Fitting a minibinder to the ribonuclease P protein

The protein component of ribonuclease P from Cyanophyceae poses a problem of mixed chemistry. As befits a protein that works alongside RNA, its surface is rich in arginine and lysine, yet at the site considered here these flexible, charged side chains lie beside exposed phenylalanines and the aliphatic residues of a β-sheet. A binder must cover nonpolar surface while accommodating the charges and backbone groups around it. All structures and binding effects described here are inferred by computation; none is measured.

Target sequence: MALPKANRLKSRHDFQAVFREGLRRNSSHFTLRALKPSSAKKSSLDTAAKTQPADDVQDIPSTLIGVSISTKVSKRAVVRNRIKRQITAAMQQLLPRLAPGWKLVVIVKPTAAESKCGSQQFLQELEQLLAQTEVLHGHS

Starting design, a 78-residue minibinder: SLDLFLQYLFNGGDVELTPREVSSYVDEMYRIIRRNGASSRMMRIMRRIRRYARRGRVEDAVDLINENIEEVMYYLGQ

The binder meets the target mainly through its first and fourth helices. Every substitution is in the binder, and each variant is built on and compared with the incumbent, the best design so far.

Variant 1. Phe10Trp and Glu70Gln together rank far worse than the starting design. In the incumbent, Phe10 of helix 1 lies against target Phe15, Phe19, Gly66, Ser68 and Val105, while Glu70 of helix 4 forms salt bridges with target Arg24 and Arg33. The variant cannot be placed on the target with confidence. The larger indole may not fit, and the neutral amide cannot form salt bridges, but the paired change does not separate these possibilities. Both substitutions are discarded.

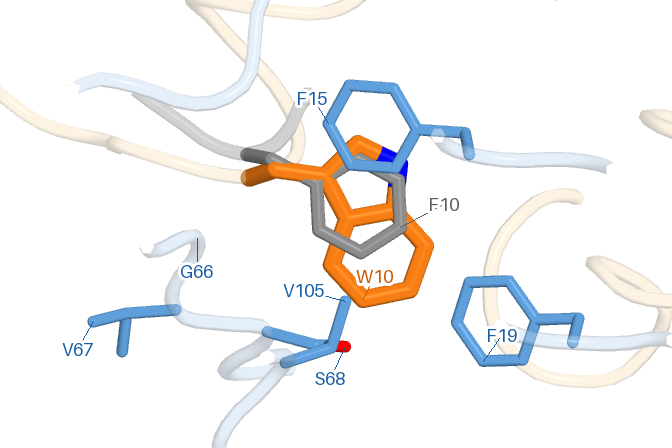
Phe10Trp with target Phe15, Phe19, Gly66, Val67, Ser68 and Val105; in the close-ups the old side chain is gray, the new one orange and the target's residues blue. These views use one predicted model apiece and draw its polar contacts as dashes; the text follows the consensus of the predictions, so the two can differ.

Variant 2. Asp14Glu is predicted to be neutral. This binder loop residue forms a salt bridge with target Arg8 in either form. The longer glutamate also packs against the arginine, but binder Asn11 stops doing so. The charge pair apparently tolerates either length, and Asp14 stays.

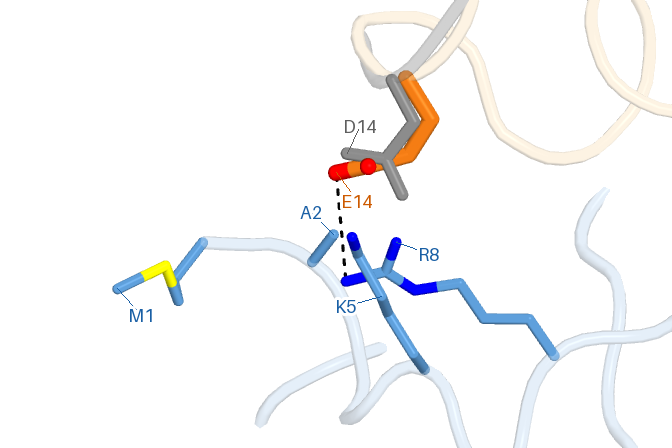
Asp14Glu with target Met1, Ala2, Lys5 and Arg8.

Variant 3. With Glu70Trp, the modelled interface deteriorates. The indole rests on target Phe19, Thr31, Arg33 and Ile107, a broader footprint than that of the glutamate, but the salt bridges to target Arg24 and Arg33 disappear. Added packing seems a poor exchange for a carboxylate beside these positive charges, and the incumbent stands.

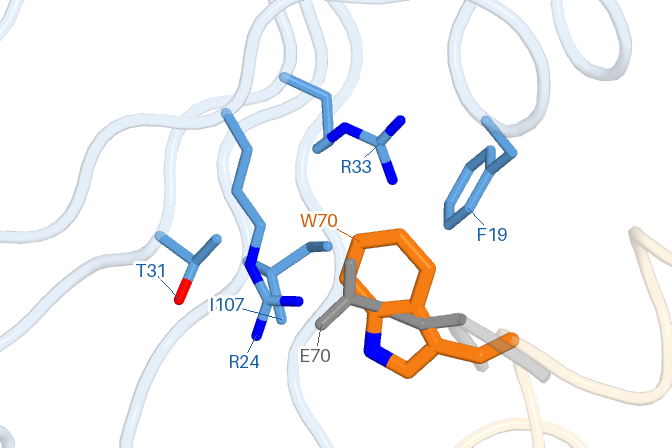
Glu70Trp with target Phe19, Arg24, Thr31, Arg33 and Ile107.

Variant 4. Leu2Val lowers predicted affinity. At the start of helix 1, binder Leu2 leans on target Arg12, whose methylene groups offer a nonpolar surface despite the charged tip. Valine makes no persistent contact with the target, probably because it is too short to reach. The leucine is retained.

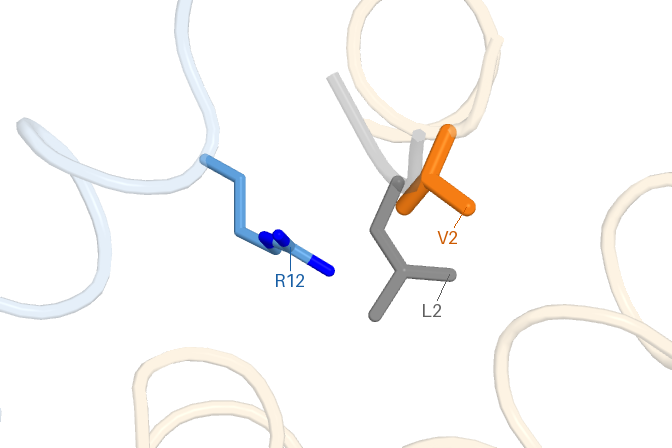
Leu2Val with target Arg12.

Variant 5. Glu70Asp ranks worse. Aspartate preserves the salt bridges to target Arg24 and Arg33, but neither it nor binder Ile69 now packs against target Ile107. New salt bridges elsewhere, from binder Glu59 to target Arg80 and from binder Glu67 to target Lys72, do not compensate. Taken with the tryptophan result, this suggests that position 70 needs both the charge and the reach of glutamate, which remains in place.

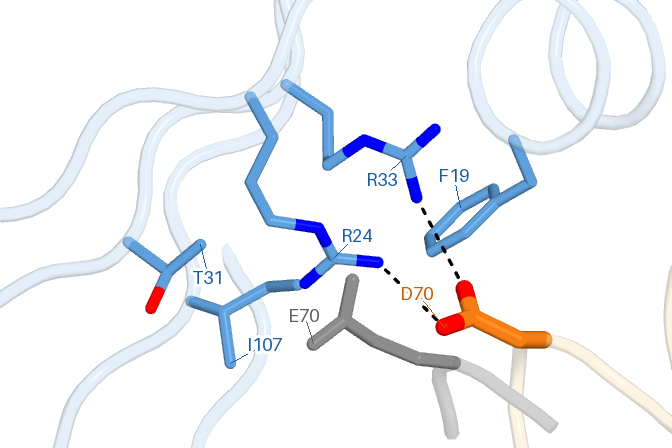
Glu70Asp with target Phe19, Arg24, Thr31, Arg33 and Ile107.

Variant 6. Phe10Ile is predicted to be strongly deleterious and is rejected. No reliable binding arrangement emerges, so there are no new contacts to examine. Because this substitution stands alone, it shows that the model is sensitive to position 10 itself. Hydrophobicity is evidently insufficient: a branched aliphatic group probably cannot reproduce the fit of the flat phenyl ring against target Phe15, Phe19 and Gly66.

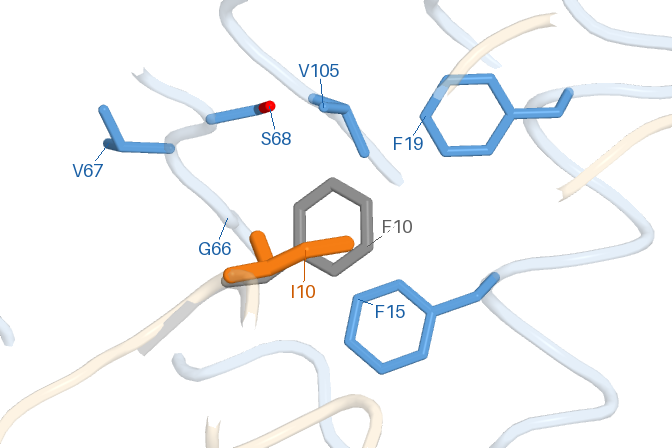
Phe10Ile with target Phe15, Phe19, Gly66, Val67, Ser68 and Val105.

Variant 7. Combining Phe10Tyr with Asp63Tyr gives a much worse ranking, and neither is kept. In the incumbent, Asp63 of helix 4 touches target Thr71 and Phe10 sits in its largely nonpolar site; for the variant, the position of the whole binder is uncertain. Tyrosine at position 10 might bury a hydroxyl without a partner, which would suit the idea of a closely fitted site, but the change at position 63 could also be responsible.

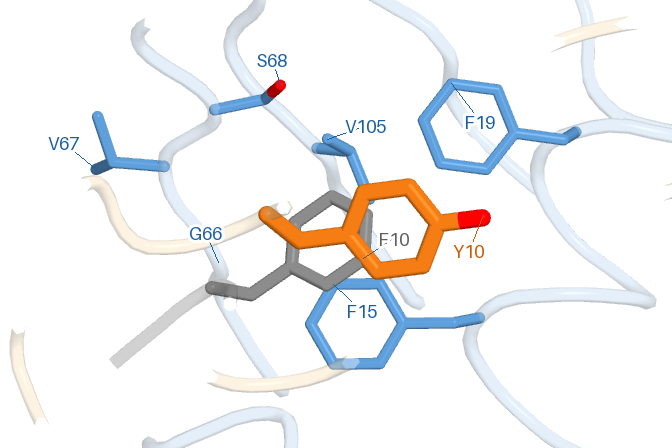
Phe10Tyr with target Phe15, Phe19, Gly66, Val67, Ser68 and Val105.

Variant 8. Predicted affinity is lower with Ile69Met. Binder Ile69, in helix 4, packs against Ile107 on the target's sheet, whereas methionine only grazes target Phe19 and Ser68. The compact, branched side chain appears to fill this space better than a flexible one, and it is retained.

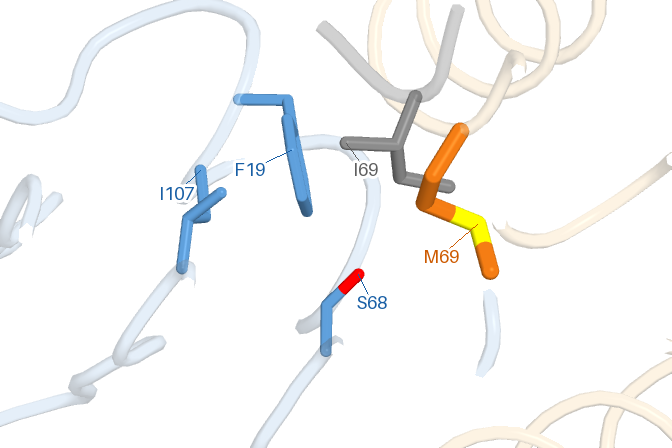
Ile69Met with target Phe19, Ser68 and Ile107.

Variant 9. Glu28Asn leaves the ranking essentially unchanged. Binder Glu28 lies in helix 2 and only brushes target Arg12, and asparagine has no lasting contact at all. An acid near an arginine need not contribute much when the two hardly meet. The incumbent is unchanged.

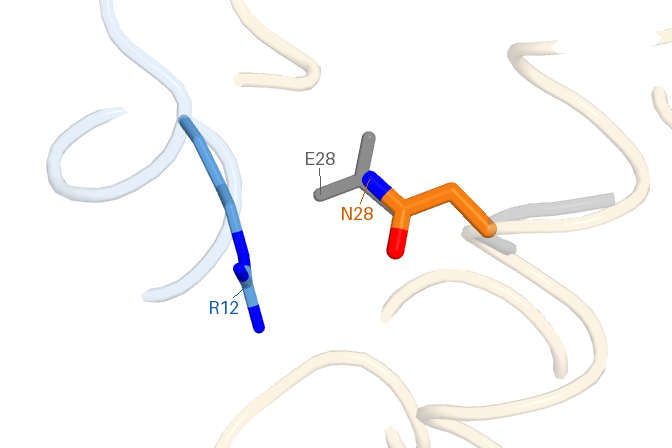
Glu28Asn with target Arg12.

Variant 10. With Asn66His, the modelled interface improves. Binder Asn66, in helix 4, hydrogen-bonds to the backbone of target Ile69 and packs against that residue and target Ser70. Histidine keeps the packing, extends it to target Ser68 and moves its hydrogen bond to that serine. Binder Ile69 and Glu70 also come against target Phe19. The imidazole probably suits this strand-to-loop segment because it offers a flat surface while remaining polar. This variant becomes the incumbent.

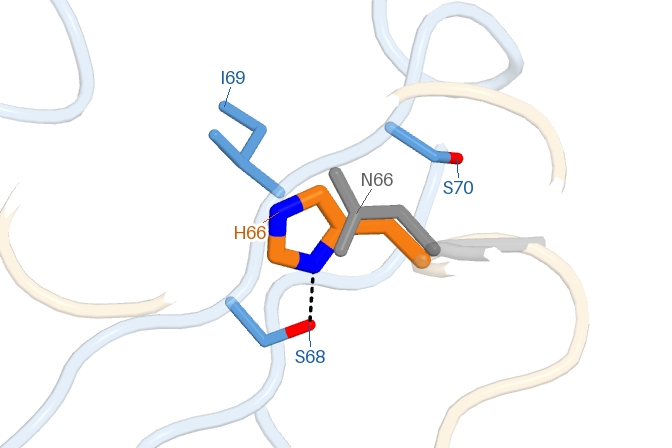
Asn66His with target Ser68, Ile69 and Ser70.

Variant 11. Leu2Met is predicted to be deleterious. Methionine packs on target Arg12 just as leucine does, so the contacts do not explain the difference. Reaching the arginine is apparently not the only requirement, and Leu2 stays.

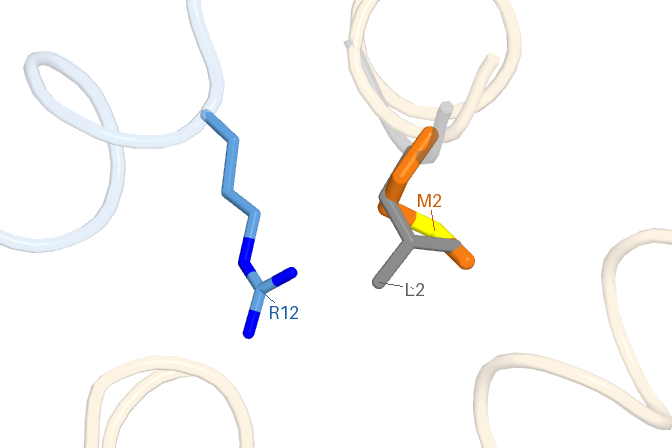
Leu2Met with target Arg12.

Variant 12. Gly77Ser ranks better and is carried forward. Near the end of helix 4, the incumbent's glycine makes a backbone hydrogen bond to target Arg20; serine instead packs against target Gln16. Binder Ile69 and Glu70 lose touch with target Phe19, and binder Met73 with target Gln16, so the contacts alone give no clear reason for the gain. Replacing a flexible glycine may steady the end of the helix.

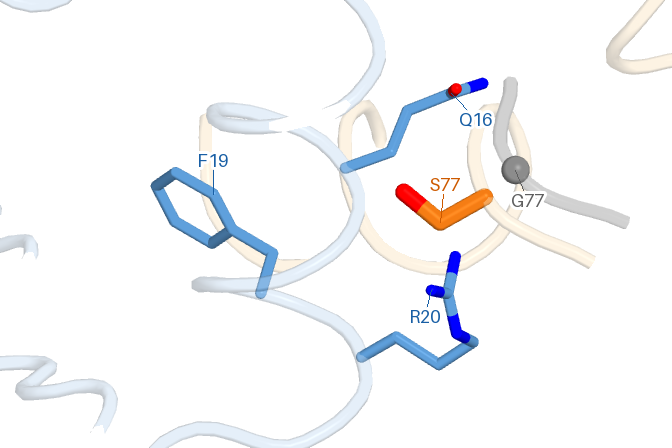
Gly77Ser with target Gln16, Phe19 and Arg20.

Variant 13. Asp3Ser and Glu67Tyr together raise predicted affinity. In helix 1, serine preserves the aspartate's contact with target Ser11 and its hydrogen bond to the backbone of target Arg12, and adds packing against that arginine. In helix 4, tyrosine gives up the glutamate's hydrogen bond to target Thr71, but still lies against target Lys72 and gains a backbone hydrogen bond with it. Binder Asp63 now hydrogen-bonds to target Thr71. Neither substitution can be credited separately, although the pair shows that a basic target need not favor every acid on the binder. Both enter the incumbent.

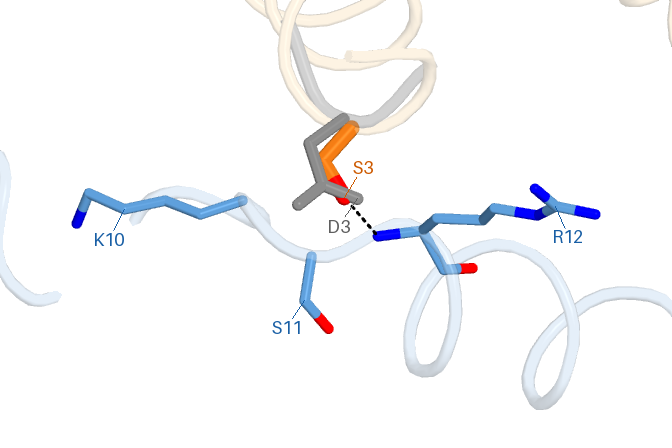
Asp3Ser with target Lys10, Ser11 and Arg12.

Variant 14. Asn11Tyr is predicted to be beneficial. Binder Asn11, at the end of helix 1, packs on target Arg8 and hydrogen-bonds to the backbone of target Leu9. Tyrosine maintains these interactions, adds packing against target Leu9 and Gly66, and reaches the backbone of target Ile65 with a further hydrogen bond. Neighboring binder Phe10 adjusts, losing target Val105 and trading its backbone hydrogen bond with target Val67 for one with target Lys84. A ring with a polar tip seems well suited to spanning the target's loop and strand, and the substitution is adopted.

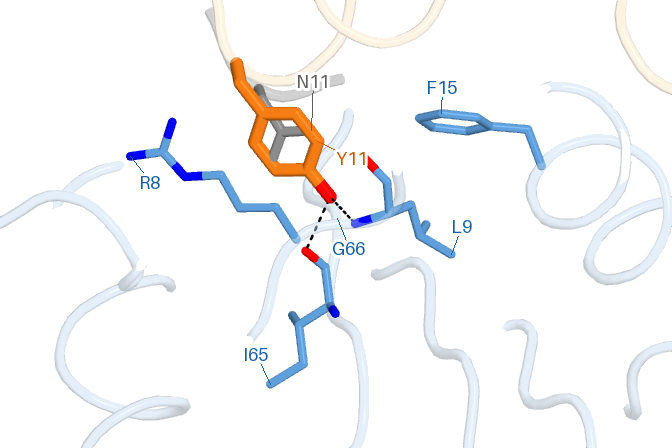
Asn11Tyr with target Arg8, Leu9, Phe15, Ile65 and Gly66.

Variant 15. Glu70Trp, now made in the current incumbent, again ranks worse. Glutamate here already packs on target Phe19 and Ile107, so the indole adds only packing on target Thr31 and Arg33 while forfeiting the salt bridges to target Arg24 and Arg33. The same result in a second background strengthens the inference that the charge matters, and Glu70 is kept.

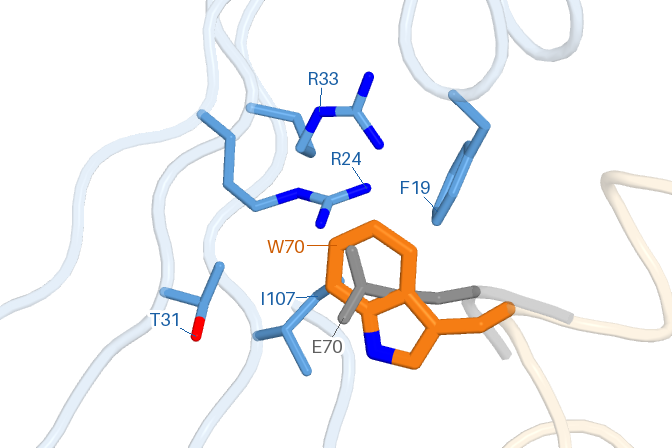
Glu70Trp with target Phe19, Arg24, Thr31, Arg33 and Ile107.

Variant 16. Ser77Tyr makes no appreciable difference to predicted affinity. Binder Ser77 by now touches both Gln16 and Arg20 of the target, whereas tyrosine touches only the arginine. Binder Tyr74 gains contact with target Arg20, while binder Leu76 loses its backbone hydrogen bond to target Gln16. These changes may roughly cancel at an edge that accepts a small or a large side chain. Serine remains.

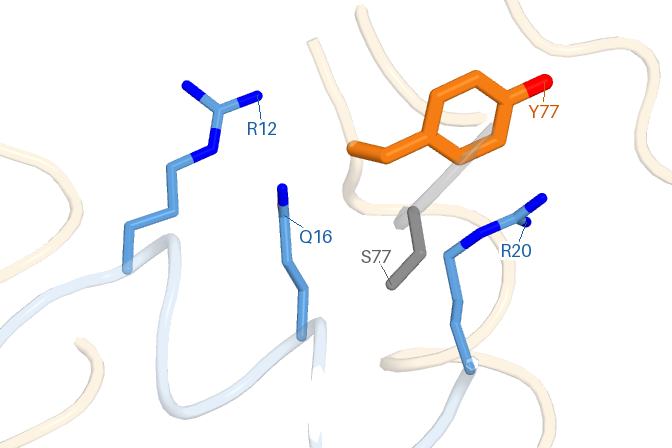
Ser77Tyr with target Arg12, Gln16 and Arg20.

The best design overall is variant 14, which carries Asp3Ser, Asn11Tyr, Asn66His, Glu67Tyr and Gly77Ser. It ranks far better than the starting design, and its interface is predicted with confidence.

Final sequence: SLSLFLQYLFYGGDVELTPREVSSYVDEMYRIIRRNGASSRMMRIMRRIRRYARRGRVEDAVDLIHYNIEEVMYYLSQ

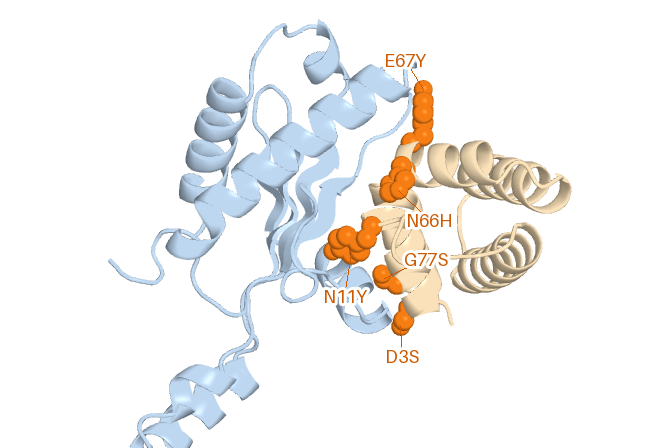
The whole final complex, with the target pale blue, the binder pale orange and the side chains that differ from the start shown as orange spheres.

For this target, the predictions favor a nonpolar center with a closely matched polar border. At the center, binder Phe10 covers target Phe15 and Phe19, and binder Ile69 meets target Ile107; binder Leu6 and Met73 also cover the phenylalanines, though neither is varied here. Position 70 calls for glutamate, which both pairs with target Arg24 and Arg33 and packs on target Ile107. Leucine is preferred at position 2, against target Arg12, and either acid serves at position 14, opposite target Arg8.

Along the target's loops and strands, the predictions favor rings that can also hydrogen-bond, namely binder Tyr11 and His66, with binder Ser3 and Tyr67 supported only as a pair. Position 77 does better with serine than with glycine and also accepts tyrosine. They argue against replacing binder Phe10, most directly with isoleucine, against valine or methionine at position 2 and methionine at position 69, and against shortening binder Glu70 or exchanging its charge for bulk.